# Nanobody substitutions against a bacterial triple tyrosine motif-containing protein

Our target is a bacterial triple tyrosine motif-containing protein.

Target sequence: QDDVSISKAKLEKVEVSYNGNVITNGEIGVEKNYVIKGYGNSENGVLYQFWVKDLSTNSWTMIRDYGETNSFNYTPTKAGKYLIGIHVKDKYSKENLDDFIYENYDVSISKAKLEKVEVSYNGNV

Starting nanobody, numbered sequentially along the chain: QVQLVESGGGLAKPGGSLRLSCVATGTLRNVLEMGWYRQAPGKDRELVAEIIYRGITNYADSVKGRFTISRDDAKNAVYLQMSDLKSEDTAVYYCNILRLSGDASSSDLEYYWGQGTRVTVSS

Co-folded model of the target and the binder:
Amino acid sequence: QDDVSISKAKLEKVEVSYNGNVITNGEIGVEKNYVIKGYGNSENGVLYQFWVKDLSTNSWTMIRDYGETNSFNYTPTKAGKYLIGIHVKDKYSKENLDDFIYENYDVSISKAKLEKVEVSYNGNV
Amino acid sequence: QVQLVESGGGLAKPGGSLRLSCVATGTLRNVLEMGWYRQAPGKDRELVAEIIYRGITNYADSVKGRFTISRDDAKNAVYLQMSDLKSEDTAVYYCNILRLSGDASSSDLEYYWGQGTRVTVSS
């Protein structure tokens, strides 16, 4: 198809949600499960790749390589300041990256998670 | 092969200003970030400033309010405006460009570095 090589995916929005509620203040917790979701458009289908950058170490981690599913379950393990984002490309793109969005997140330690660890002790005398 | 060409380094007095420029030659695709690092004698290379998607910027605490990073995507260029220079800013400054590999089967990041430009702030 003559126009396939020109077609590029566009990423309109990235959302991070917890229990179905979109995070709007950029604050998330360690050991909580979030859904990272991309909203892309492309002529031949969109592939989504998920990344996190740790701003304290200046390091990038790919948390999921390109695939057709537009969401990823992500559980942060370390407190700090991060970028969370998505790369997209058209299924037939000749580039390895057509568009991307990143947003800032502050990750903090969850008190509720620590209390659950104590309650789950199973030692009877 | 992509090369980074840096300019604008040199001598400055305390309180002075310099503007560093870095331009990539050749074709450069899949760029995620552009930035400046520096290395003073006896110290590790450290991030000075970086610029990512649509102007998301990150600065070392020691340069906030004094240095400004900018980019020109049409030229694959990144700039560092340095103001209110201090003797502790003396270092070799390295341009950095980070991209996602052009190999569609790879998730590797590719880092490109300039050869460095010396900035000396004489007290």

Every structure and binding effect we discuss is predicted by computation, and none is measured.

## 1. Y53G

We begin in the nanobody's CDR2, where Y53 rests against the target's F100 and I101. Note on Y53G: predicted binding goes up. Glycine only grazes the target, but the binder's I52 now packs on target W60 and L83, and its R54 forms a salt bridge with target D99. Removing the ring probably lets these neighbours settle in. This variant becomes our template, the best design so far.

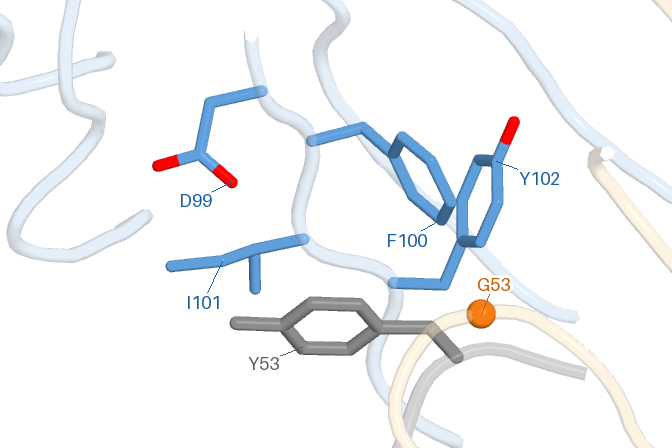
Y53G near target D99, F100, I101 and Y102, with the old side chain gray, the new one orange and target residues blue. Throughout, dashed lines are the polar contacts of just the one model drawn; the description keeps to bonds found in a majority of the models.

## 2. L100V

In CDR3, the binder's L100 packs against target N96. In the L100V variant, the modelled interaction is weakened. Valine still meets N96, so the contacts offer little explanation, though the shorter side chain may fill the space less well. We keep leucine.

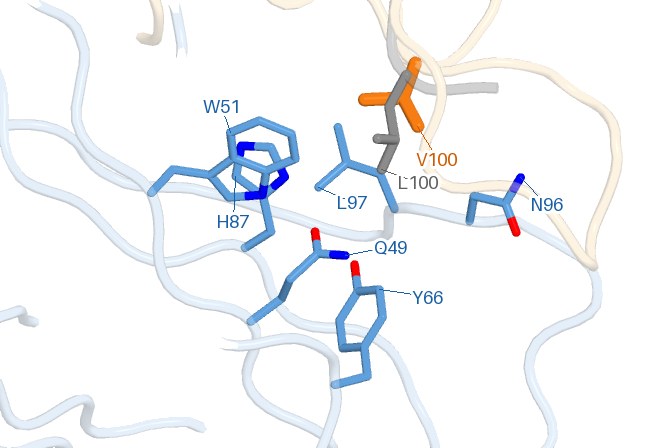
L100V among target W51, H87, N96 and L97.

## 3. N30H

N30, in CDR1, leans on target L97. The N30H variant shows better predicted binding. Histidine hydrogen-bonds to target E95 and lies along E95, N96 and L97, while the binder's R54 gains packing on target F100. A flat, polar ring seems to suit this loop, offering both surface and a hydrogen bond. H30 joins the template.

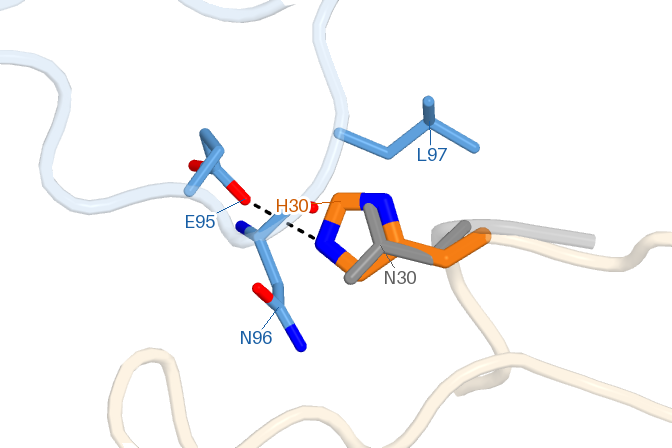
N30H beside target E95, N96 and L97.

## 4. S101D, S106D and S107N

Now we take three CDR3 serines together. S101 and S106 make backbone hydrogen bonds with target N96, and S107 touches target M62 and hydrogen-bonds to D65. This variant's predicted grip loosens sharply. D101 keeps its bond and N107 adds one to target Q49, but D106 barely reaches N96. That loss, or extra negative charge near the target's E95, could be responsible, though we cannot separate the substitutions. The serines stay.

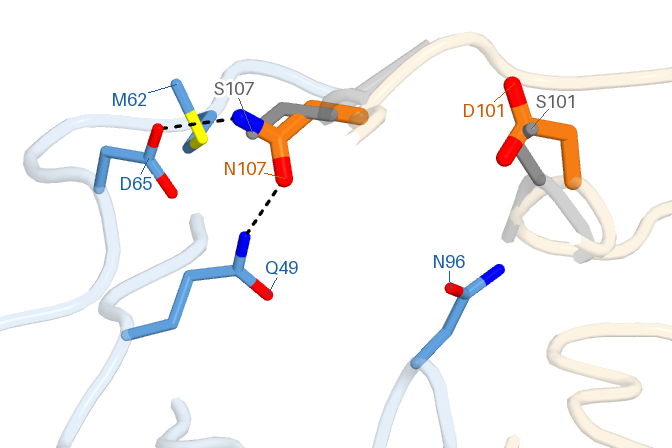
S107N and S101D with target Q49, M62, D65 and N96.

## 5. L100E

In the current template, L100 sits against target W51 and N96. Note on L100E: computed binding goes down a long way. Glutamate hydrogen-bonds to target H87 and touches N96 and L97, but leaves W51. One hydrogen bond probably cannot repay the cost of partly burying a charge. The template stands.

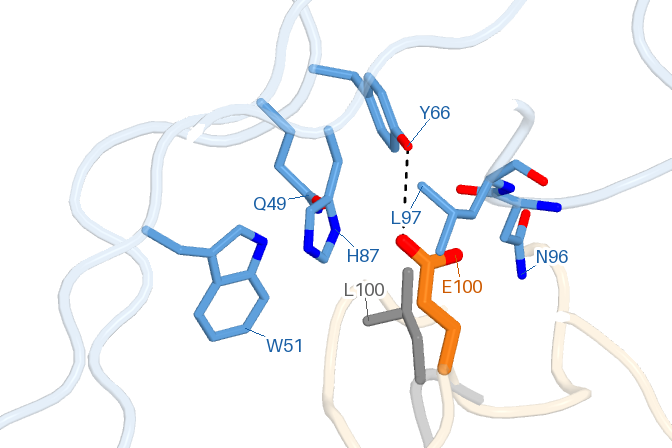
L100E among target W51, H87, N96 and L97.

## 6. L100F

The same leucine, against target W51 and N96, now becomes phenylalanine. The modelled interaction is greatly weakened. The ring keeps both partners and adds target H87, but the binder's L32 loses H87 and its S106 loses the bond to N96. The extra bulk seems to displace other contacts, so we retain leucine.

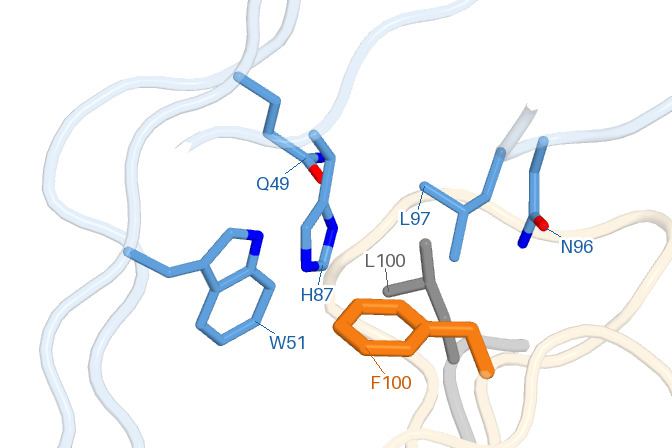
L100F with target Q49, W51, H87, N96 and L97.

## 7. R54S

Back in CDR2, R54 forms a salt bridge with target D99, packs on target F100 and hydrogen-bonds to its backbone. The R54S variant shows poorer predicted binding. Serine makes no lasting contact, presumably because it is short and uncharged. Arginine stays.

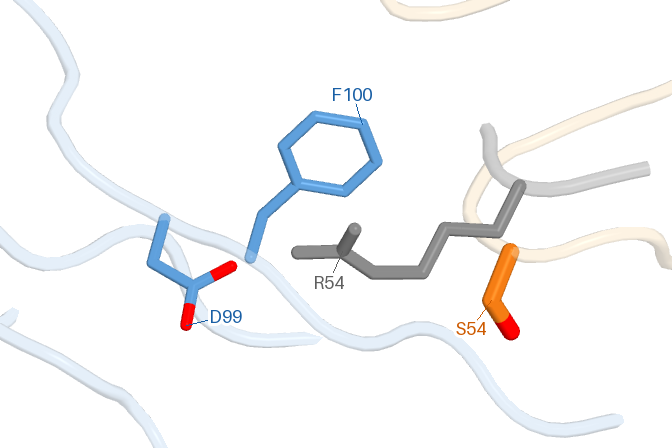
R54S beside target D99 and F100.

## 8. E50A, R54H and L109K

Here CDR2's E50 pairs with target K53, R54 holds target D99 and F100, and CDR3's L109 lies on target W51 and W60. With all three replaced, the predicted grip loosens considerably. Both salt bridges disappear, although K109 still packs on the tryptophans and bonds to the W60 backbone. The lost charge pairs are plausible causes, but no single substitution can be blamed. We carry none forward.

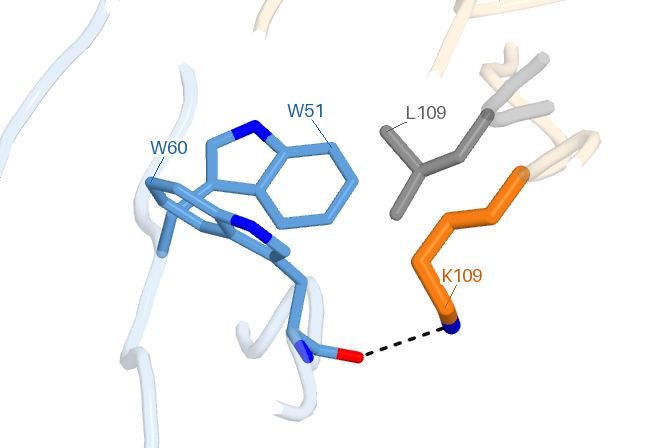
L109K beside target W51 and W60.

## 9. R54M

Next, methionine replaces the arginine that engages target D99 and F100. Note on R54M: predicted binding goes down. Methionine only brushes F100, with neither salt bridge nor hydrogen bond. Length alone is apparently not enough, and the template is unchanged.

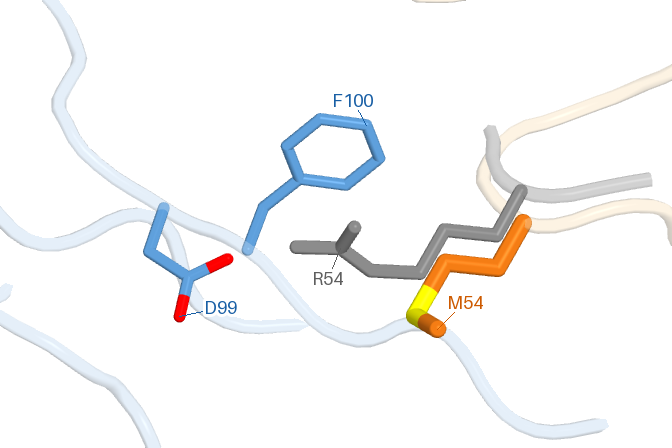
R54M beside target D99 and F100.

## 10. R54K, A104P and L109M

This variant changes R54, at target D99 and F100, and two CDR3 residues: A104, which skims target K89 and K94 to N96, and L109, on target W51 and W60. The modelled interaction is strengthened. Lysine keeps all of arginine's contacts, despite lying near the target's positive K10. Methionine keeps both tryptophans, and proline packs on target E95 and may stiffen CDR3. The binder's H30 and L32 give up some packing. The credit belongs to the set, and all three enter the template.

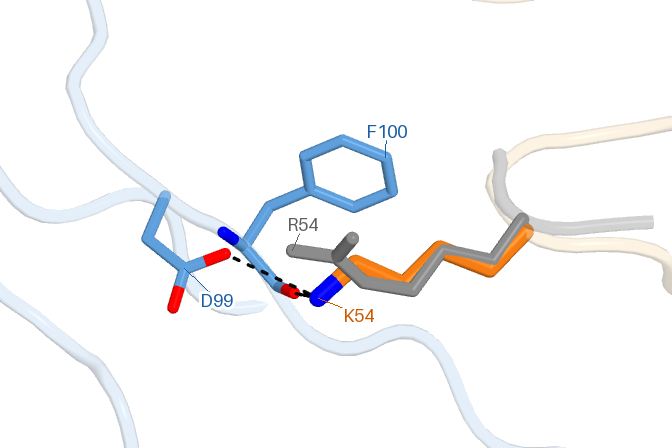
R54K beside target D99 and F100.

## 11. E50G, K54H and S107Q

In this template, E50 pairs with target K53, K54 with target D99, and S107 hydrogen-bonds to target Q49. The triple variant shows much poorer predicted binding. G50 and H54 make no steady contact, Q107 shifts to target M62 and D65, and the binder's E33 and I52 lose contacts too. A broad loosening around CDR2 is a likely cause, though the substitutions remain entangled. We set this variant aside.

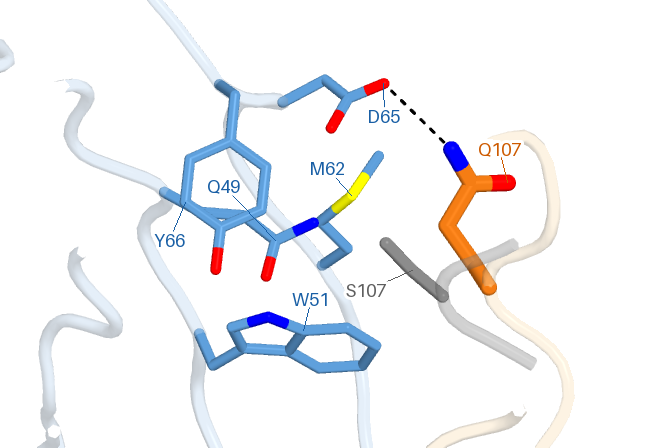
S107Q among target Q49, W51, M62, D65 and Y66.

## 12. K54F

K54 reaches both target D99 and F100. The predicted grip of the K54F variant loosens greatly. The new ring hardly meets F100 and cannot pair with D99, and several CDR3 contacts also vanish. As with serine and methionine, the missing positive tip probably matters. Lysine stays.

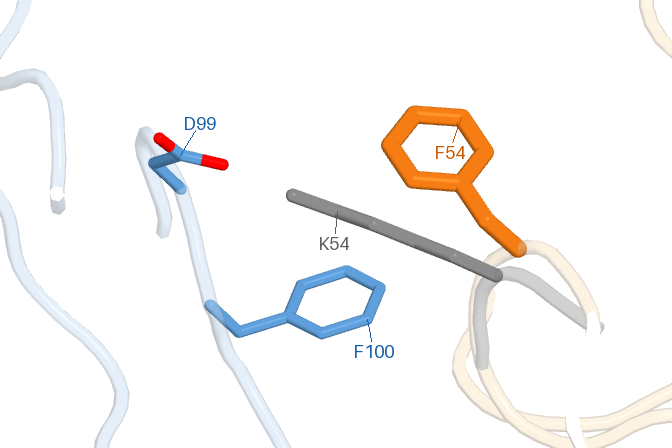
K54F beside target D99 and F100.

## 13. Y111F

Y111, late in CDR3, only just touches target N58. Note on Y111F: computed binding goes down steeply. Phenylalanine has no steady target contact, but so faint a loss does not explain the drop. The hydroxyl might support the nanobody's own loop. We keep tyrosine.

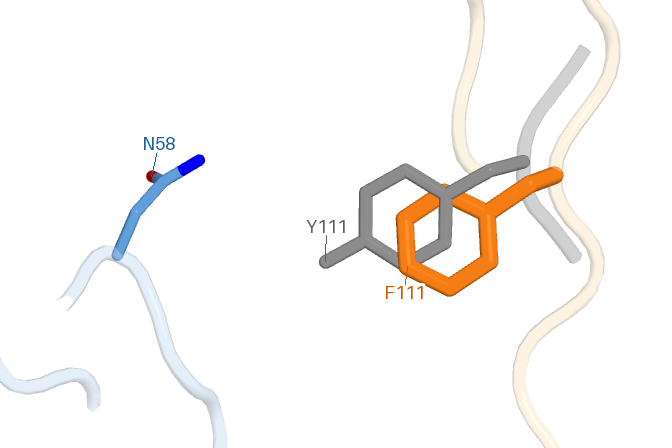
Y111F near target N58.

## 14. E50Q

Now we change E50, the salt-bridge partner of target K53, on its own. In the E50Q variant, the modelled interaction is essentially preserved. Glutamine hydrogen-bonds to target N58 instead, and the binder's I52 gains packing on target W60. This salt bridge therefore seems replaceable, at least when another polar contact steps in. With no clear gain, the template keeps E50.

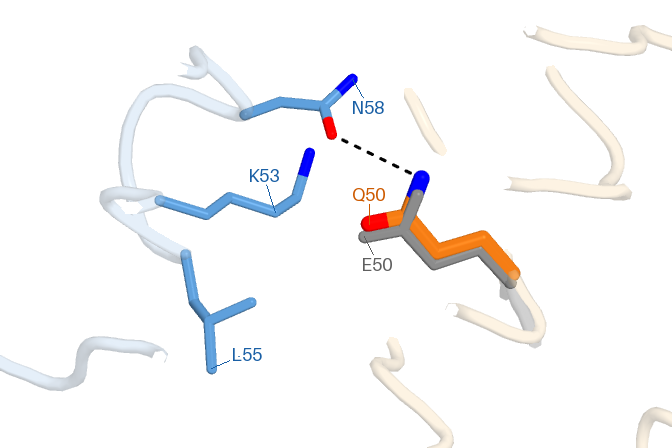
E50Q with target K53, L55 and N58.

## 15. E33R, I52N and S106I

CDR1's E33 pairs with target K53 and hydrogen-bonds to W60. CDR2's I52 packs on target K53, L83 and Y102, and CDR3's S106 makes a backbone bond with target N96. This variant shows far poorer predicted binding. Its placement on the target is too uncertain for us to read contacts. Arginine could repel K53, and asparagine could spoil hydrophobic packing, but these are guesses about a combined change. The template stands.

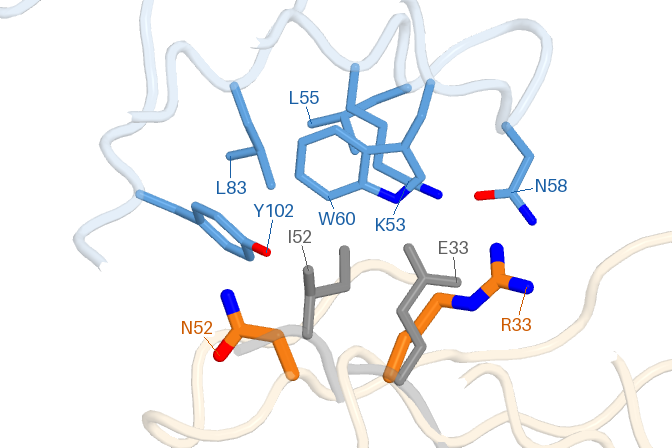
I52N and E33R, laid onto the earlier design's pose, with target K53, N58, W60, L83 and Y102.

## 16. L32F

L32, in CDR1, lightly brushes target H87, L97, F100 and Y102. The predicted grip of the L32F variant loosens severely. The ring packs on the first three, but the binder's S101 and D103 lose their backbone bonds with target N96, although P104 gains one. The larger side chain probably nudges CDR3 out of place. We keep leucine.

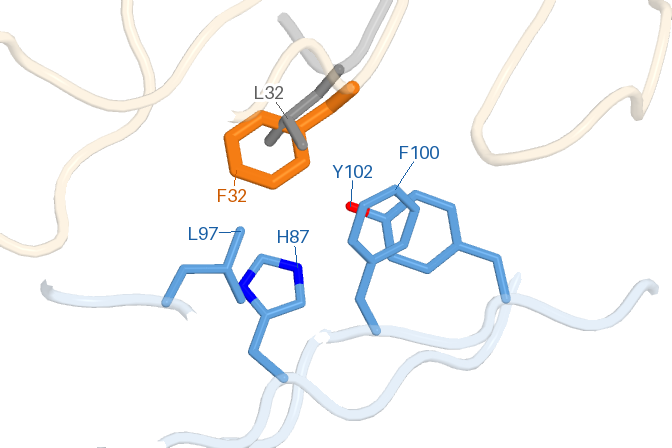
L32F among target H87, L97, F100 and Y102.

## What the predictions favor

Our best design is variant 10, carrying N30H, Y53G, R54K, A104P and L109M. Its modelled interface is confident, and its predicted binding is far better than the starting nanobody's.

Final sequence: QVQLVESGGGLAKPGGSLRLSCVATGTLRHVLEMGWYRQAPGKDRELVAEIIGKGITNYADSVKGRFTISRDDAKNAVYLQMSDLKSEDTAVYYCNILRLSGDPSSSDMEYYWGQGTRVTVSS

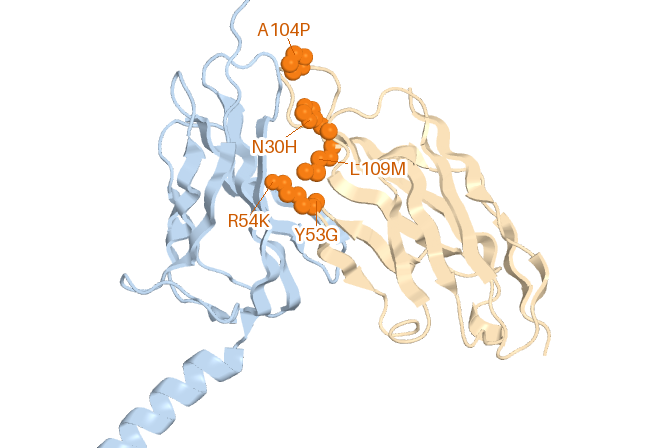
The final complex, with the target pale blue, the binder pale orange and side chains that differ from the start as orange spheres.

Along the target's E95 to L97 loop, the predictions favor histidine at binder position 30, leucine at 100, and backbone bonds from S101, D103 and S106 to N96. The binder's R29 and P104 also meet E95. Target D99 and F100 call for a long, positive side chain at binder position 54, either lysine or arginine, with glycine preferred over tyrosine at 53.

On the target's strands, the favored design places isoleucines 52 and 56 against L83 and Y102, and a nonpolar side chain at 109 against W51 and W60. Binder E33 pairs with target K53, Y37 bonds to target N58, and position 50 accepts glutamate or glutamine.

The predictions argue against phenylalanine at binder position 32, a smaller, aromatic or acidic residue at 100, losing the charge at 54, and removing the hydroxyl of Y111. A new contact seems worth having only if the surrounding interface can accommodate it.